Reading a minibinder interface, swap by swap

A tryptophan sits in one of the loops that make up this site on O-acetyl-ADP-ribose deacetylase (regulator of RNase III) from Actinomycetes. The site also includes a run of glycines, several arginines and a helical stretch. Facing it is a helical minibinder of 88 residues.

Target: MMEIELVQGDITAVRVDAIVNAANSSLLGGGGVDGAIHRRGGSAILAECRALRASRYGRGLPTGQAVATTAGNLPASWVVHTVGPVWSASEDRSSLLRDCYANSLRVADELGATSVAFPLISAGIYRWPVEDAVRQALAVLTAARPTTVTRARLVLFDATTHATAVGVRERLRDDRPTIGDGESDGESDGSGRPA

Starting binder: SLEELFEKEFKKLDELMKKFKKMSKEEALKELIDFIEDFEEEFDVFLYDKKEAEIMVKDINFSPNDLAKEIKGIMKNYKKEELEELKK

Every structure and outcome here is computed, with nothing measured at the bench. Swaps are always in the binder, and each mutant is built on and compared with the incumbent, the best design so far.

1. Take E52M with I55V, both in helix 3. E52 hydrogen-bonds to target T63 and the V86 backbone and forms a salt bridge with target R93; I55 rests against target V86 and R93. Would we regret ordering this mutant? Prediction: probably, as binding gets far worse. No reliable pose emerges. Methionine cannot replace the carboxylate's polar bonds and valine has less reach, so either swap could be responsible.

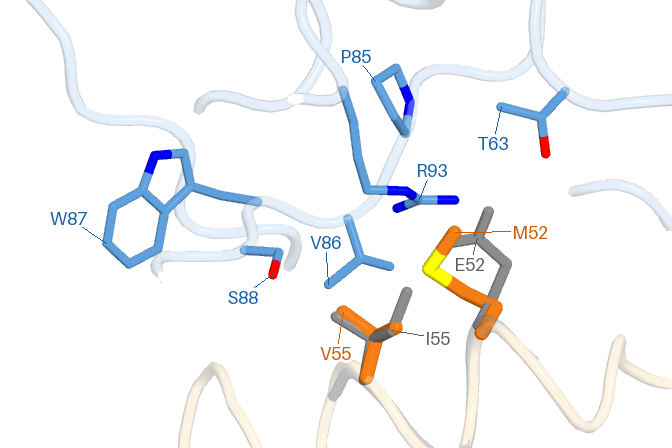
E52M and I55V overlaid on the incumbent's pose near target T63, V86 and R93, with old side chains gray, new ones orange and target residues blue. These views use one predicted model apiece and draw its polar contacts as dashes; the description keeps to bonds found in a majority of the models.

2. Now try I55R with E81F. I55 lies against target V86 and R93, while E81, in helix 4, touches target L46 and R50. What consequence does this have for binding? Prediction: it becomes stronger. R55 keeps both contacts despite sharing the charge of R93, and F81 leans on target R50. Arginine's long stem may stand in for isoleucine, and an aromatic ring suits an arginine neighbor, but we cannot divide the credit. Both swaps enter the incumbent.

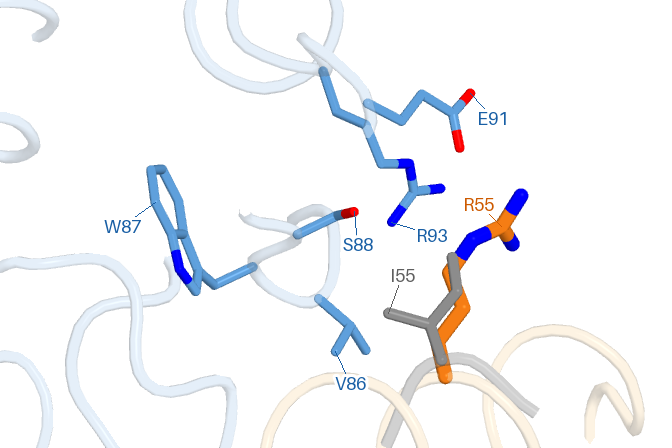
I55R beside target V86, E91 and R93.

3. Consider E52L with E70H. Here E52 only grazes target V86, while E70, in helix 4, hydrogen-bonds to the target G31 backbone and touches target I125. Would this mutant bind better or worse than the incumbent? Prediction: far worse. The binder finds no convincing placement. Histidine may miss the backbone bond, or position 52 may need its charge even when it makes little contact.

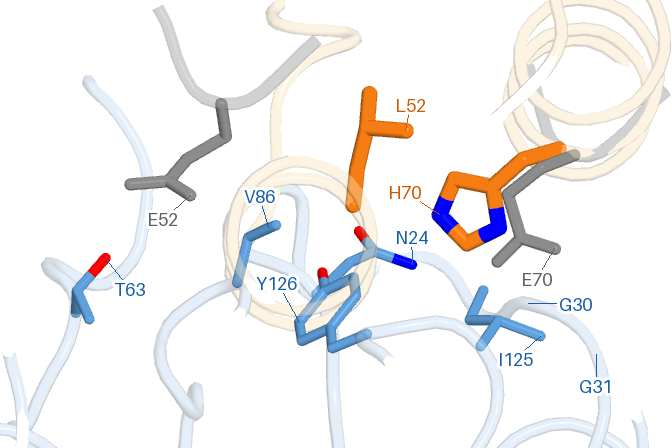
E52L and E70H overlaid on the incumbent's pose near target G31, V86 and I125.

4. L86A trims a leucine near the end of helix 4 that has no lasting contact with the target. Would the complex be more or less stable? Prediction: more stable. The alanine makes no lasting contact either, so the interface does not explain the gain. An effect within the binder's own helix is possible. L86A is carried forward.

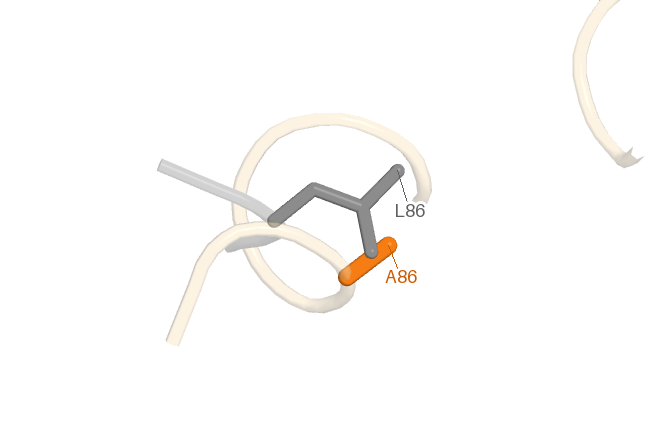
L86A, with no target residue near enough to draw.

5. Next come D49T and F81D. The binder's loop residue D49 brushes target S25, and F81 leans on target R50. Is binding lower or higher afterward? Prediction: much lower. D81 forms a salt bridge with target R50 and touches target L46, but T49 makes no lasting contact and the binder's I74 leaves target S26. The new ion pair apparently cannot repay the loss of the ring, of D49, or of both.

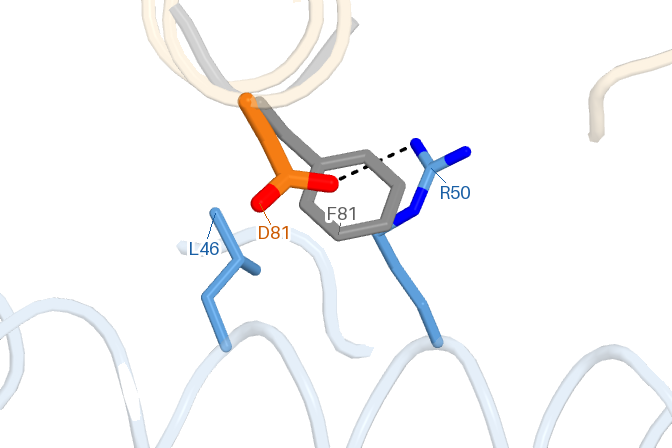
F81D beside target L46 and R50, with the old binder overlaid on the new pose.

6. Try F46W with F81N. The binder's loop residue F46 nestles against target S25, R53, R59 and G60, its backbone hydrogen-bonded to R53; F81 touches target R50. Would the binder bind better or worse? Prediction: far worse. W46 keeps the backbone bond and trades target R59 for S26, while N81 still reaches target R50. With so much preserved, the cause is unclear, though asparagine offers less surface than a ring.

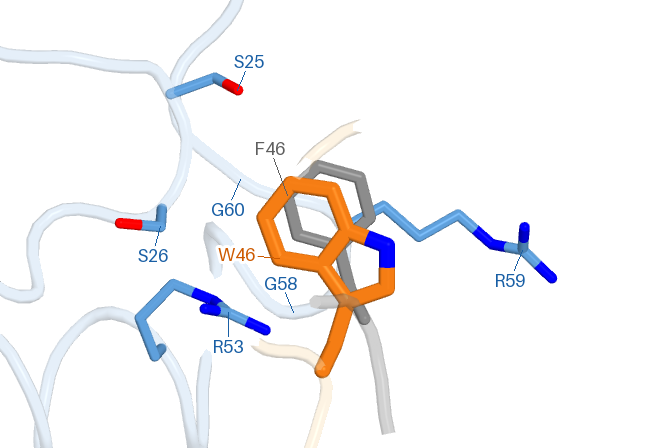
F46W among target S25, S26, R53, R59 and G60.

7. Now take I60G with F81I. I60, in helix 3, touches target V86, W87, Y126 and R127, and F81 rests on target R50. Would this be an order to regret? Prediction: probably, for binding falls sharply. No dependable pose is found. Glycine removes the side chain altogether and may loosen the helix, while branched isoleucine is a poor copy of a flat ring. Either could contribute.

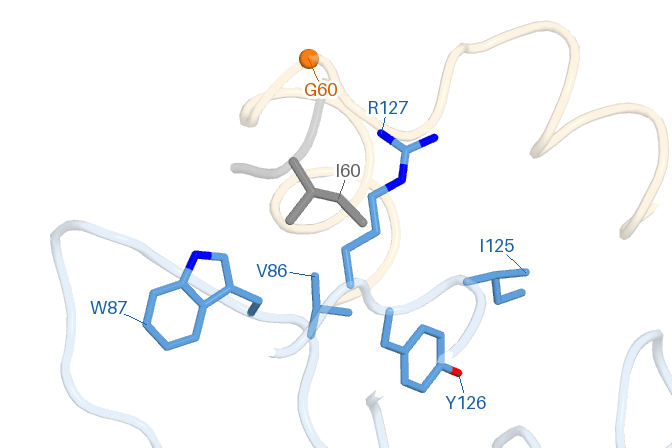
I60G overlaid on the incumbent's pose near target V86, W87, Y126 and R127.

8. Consider F46L with E70P. F46 sits among target S25, R53, R59 and G60, and E70 only skims target G30, G31 and I125. What follows for binding? Prediction: it becomes much weaker. The model cannot place the binder with any certainty. Proline lacks the backbone NH that a helix relies on and may distort helix 4, so we cannot simply blame the missing ring at 46.

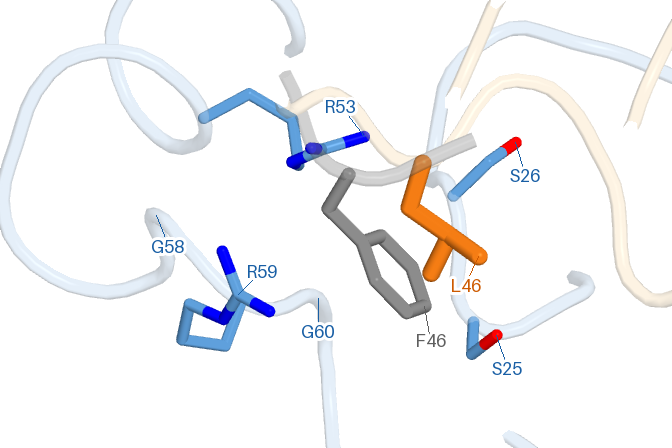
F46L near target S25, R53, R59 and G60.

9. Pair F46Q with E52I. F46 has those same partners, and E52 now rests on target Y126 and hydrogen-bonds to it. Would this mutant bind better or worse than the incumbent? Prediction: worse by a wide margin. Again there is no trustworthy pose. A ring becomes polar and a carboxylate becomes nonpolar, which may leave both positions mismatched to their surroundings.

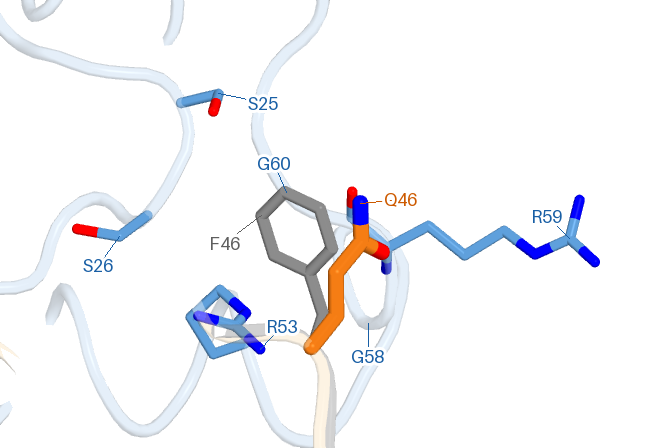
F46Q overlaid on the incumbent's pose near target S25, R53, R59 and G60.

10. D49P changes just one loop residue, which lightly touches target S25. Would the complex be more or less stable? Prediction: far less stable. P49 grazes target S26 and the binder shifts. Despite new contacts elsewhere, F46 loses target S25, R59 and its backbone bond to target R53. This suggests that D49 helps shape the loop that presents F46.

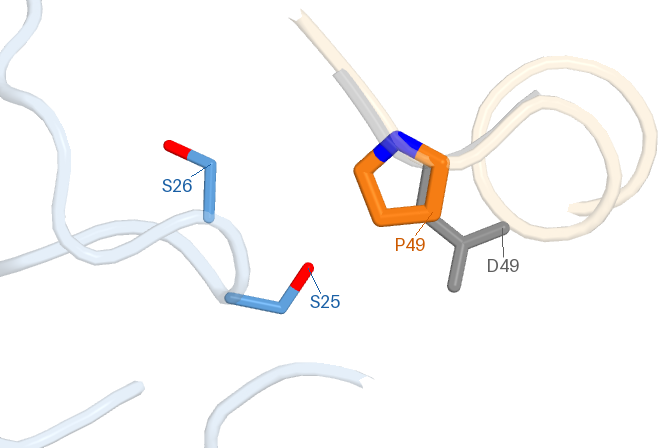
D49P beside target S25 and S26, with the old binder overlaid on the new pose.

11. Take D59E with F62V. D59, in helix 3, forms a salt bridge with target R93, and F62, in the following loop, skims target I125 and R127. Is binding lower or higher? Prediction: higher. E59 reaches target S88 and hydrogen-bonds to target S90, while V62 just brushes target I125. E52 regains target R93 and the V86 backbone, giving up its bond to target Y126. The longer acid may suit the serine loop, though neither swap is tested alone. Both are kept.

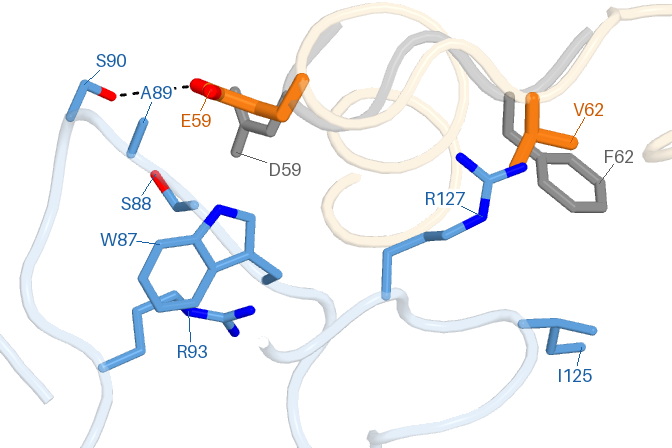
D59E and F62V near target S88, S90, R93, I125 and R127.

12. Try D49A with R55H. D49 brushes target S25 and T63; R55 lies along target V86 and R93 and now forms a salt bridge with target E91. Would the binder bind better or worse? Prediction: much worse. H55 keeps the packing but loses the bridge, and A49 has no lasting contact. Histidine is shorter and mostly uncharged, which may matter, as may another disturbance of the loop at 49.

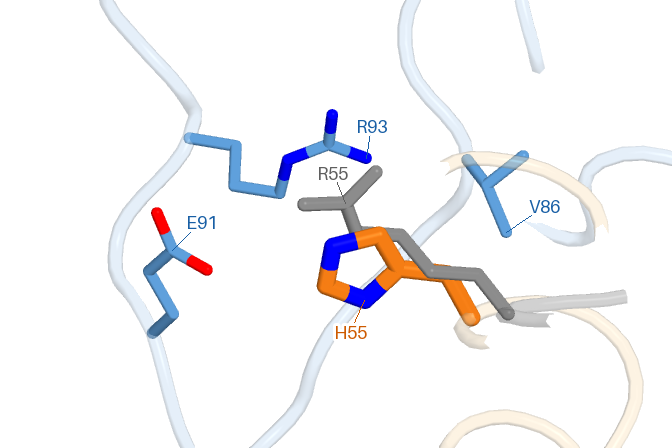
R55H beside target V86, E91 and R93.

13. Next are M56P and E59F, both in helix 3. M56 sits against target V86 and Y126, and E59 engages target S88 and S90. Would we regret this order? Prediction: probably, since binding drops steeply. The binder shifts, with P56 on target S90 and F59 on target A89 and S90, while F46 loses target S25, S26 and its bond to R53. Proline may bend the helix, although the bulky ring could also displace it.

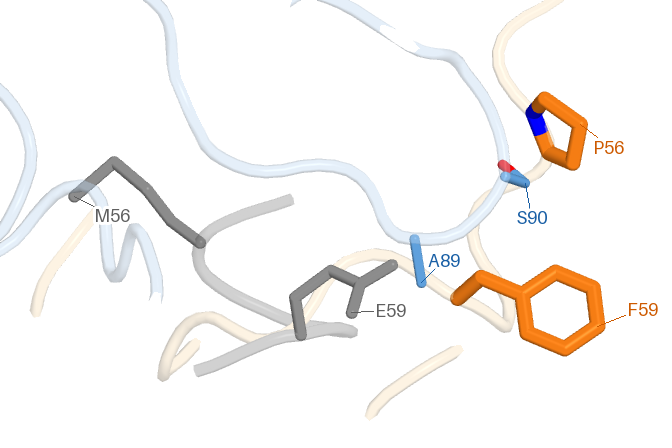
M56P and E59F near target A89 and S90, with the old binder overlaid on the new pose.

14. I74T replaces a helix 4 isoleucine that touches target S26 and L28. What does that do to binding? Prediction: it becomes far weaker. T74 contacts target L28 and G29 and hydrogen-bonds to the G29 backbone. Over in helix 3, E52 loses its bond to the target V86 backbone and E59 loses target S88 and S90. Threonine looks comfortable locally, so the cost may lie in how the rest of this binder settles.

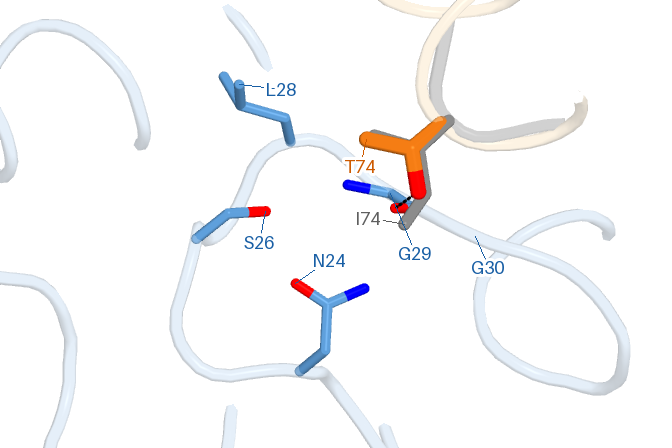
I74T near target S26, L28 and G29, with the old binder overlaid on the new pose.

15. Consider E52W with F81M. E52 engages target V86 and R93, and F81 covers target L28, L46 and R50. Would this mutant bind better or worse than the incumbent? Prediction: far worse. No credible pose appears. Tryptophan puts uncharged bulk where an acid meets an arginine, and methionine gives up the ring at 81. Both are plausible causes.

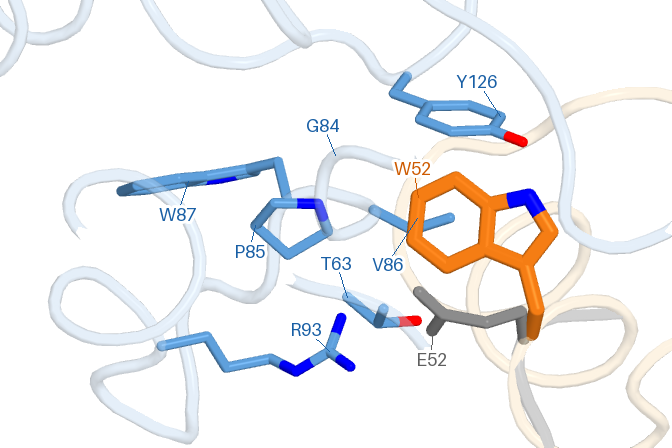
E52W overlaid on the incumbent's pose near target T63, V86 and R93.

16. Take R55K with Y78L. R55 contacts target V86, E91 and R93, and Y78, in helix 4, rests on target L28. Would the complex be more or less stable? Prediction: much less stable. K55 loses the packing and the salt bridge yet stays near the positive target R93. L78 only skims target L28 and R50, and E52 lets go of target V86 and R93. Keeping a residue's charge or hydrophobicity may not be enough when its shape changes.

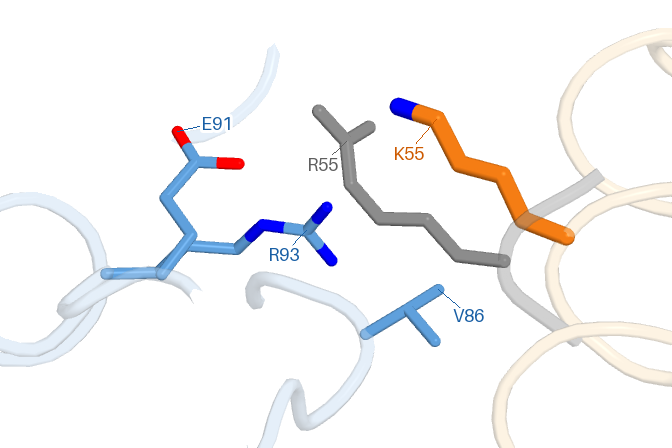
R55K beside target V86, E91 and R93.

17. Now combine I60A with I74T. I60 touches target V86, W87, Y126 and R127, and I74 touches target S26 and L28. Is binding lower or higher? Prediction: higher. A60 retains target W87 and R127, T74 bonds to the target G29 backbone, and the binder's L47 gains a backbone bond to target S26. Only I60A separates this from mutant 14, so alanine makes the difference when T74 is present. The same helix 3 bonds are lost in both, so those losses cannot explain the contrast. Perhaps a smaller residue lets the binder settle more easily. Both swaps are kept.

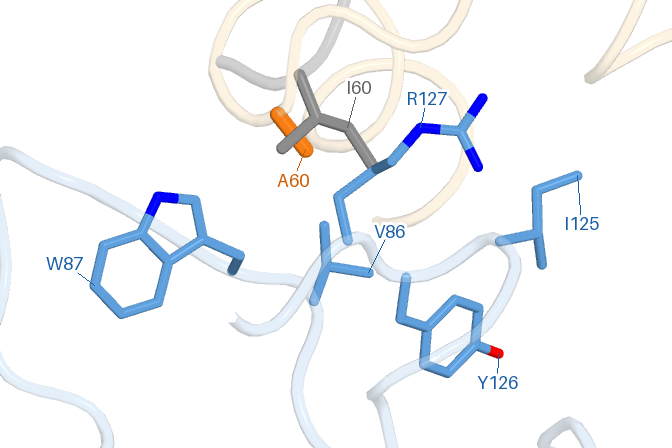
I60A near target V86, W87, Y126 and R127.

18. Try Y48W with E82K. The binder's loop residue Y48 touches target N24, and E82, in helix 4, forms a salt bridge with target R50. Would the binder bind better or worse? Prediction: neither, it should be similar. W48 still touches target N24, while K82 puts a positive charge near target R50. Y78 gains target R50, and E59 replaces E52 as the partner of target R93. Gains and losses may cancel, and the incumbent stays.

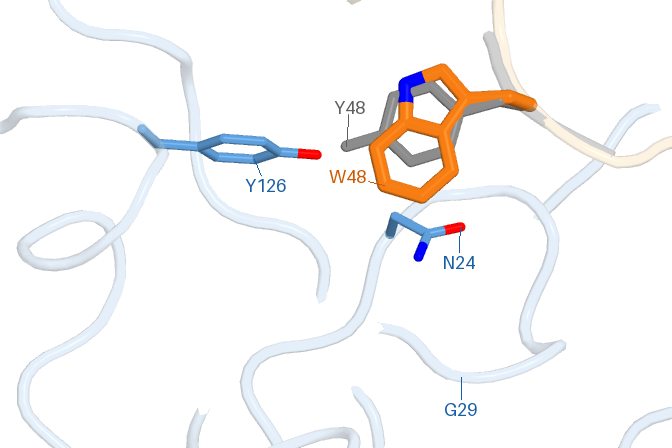
Y48W near target N24, G29 and Y126.

The best design overall is mutant 17, which carries I55R, D59E, I60A, F62V, I74T, E81F and L86A. It is predicted to bind far better than the starting design, with a confidently modelled interface.

Final binder: SLEELFEKEFKKLDELMKKFKKMSKEEALKELIDFIEDFEEEFDVFLYDKKEAERMVKEANVSPNDLAKEIKGTMKNYKKFELEEAKK

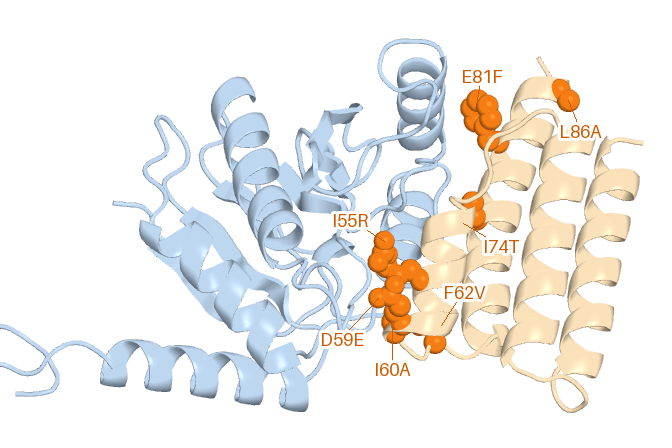
The whole final complex, with the target pale blue, the binder pale orange and side chains that differ from the start as orange spheres.

So what does this target want? In the binder's loop, the predictions favor phenylalanine at 46, among target S25, S26, R53, R59 and G60, supported by aspartate at 49. Along helix 3 they favor glutamate at 52 for target R93, arginine at 55 for target V86 and E91, methionine at 56 for target V86, I125 and Y126, and glutamate at 59 near target S88. A small valine at 62 suffices beside target I125 and R127.

Alanine at 60, against target W87, is favored together with threonine at 74, which bonds to the target's glycine loop alongside E70. Further along helix 4, the preferred residues are aromatic: tyrosine at 78 on target L28, and phenylalanine at 81 on target L46, A47 and R50.

The predictions argue against nonpolar residues at 52, replacing F46 or F81, proline at 49 or within the contact helices, and threonine at 74 while isoleucine remains at 60. Most of these preferences come from paired swaps, so they are firmer for the combinations than for any single residue.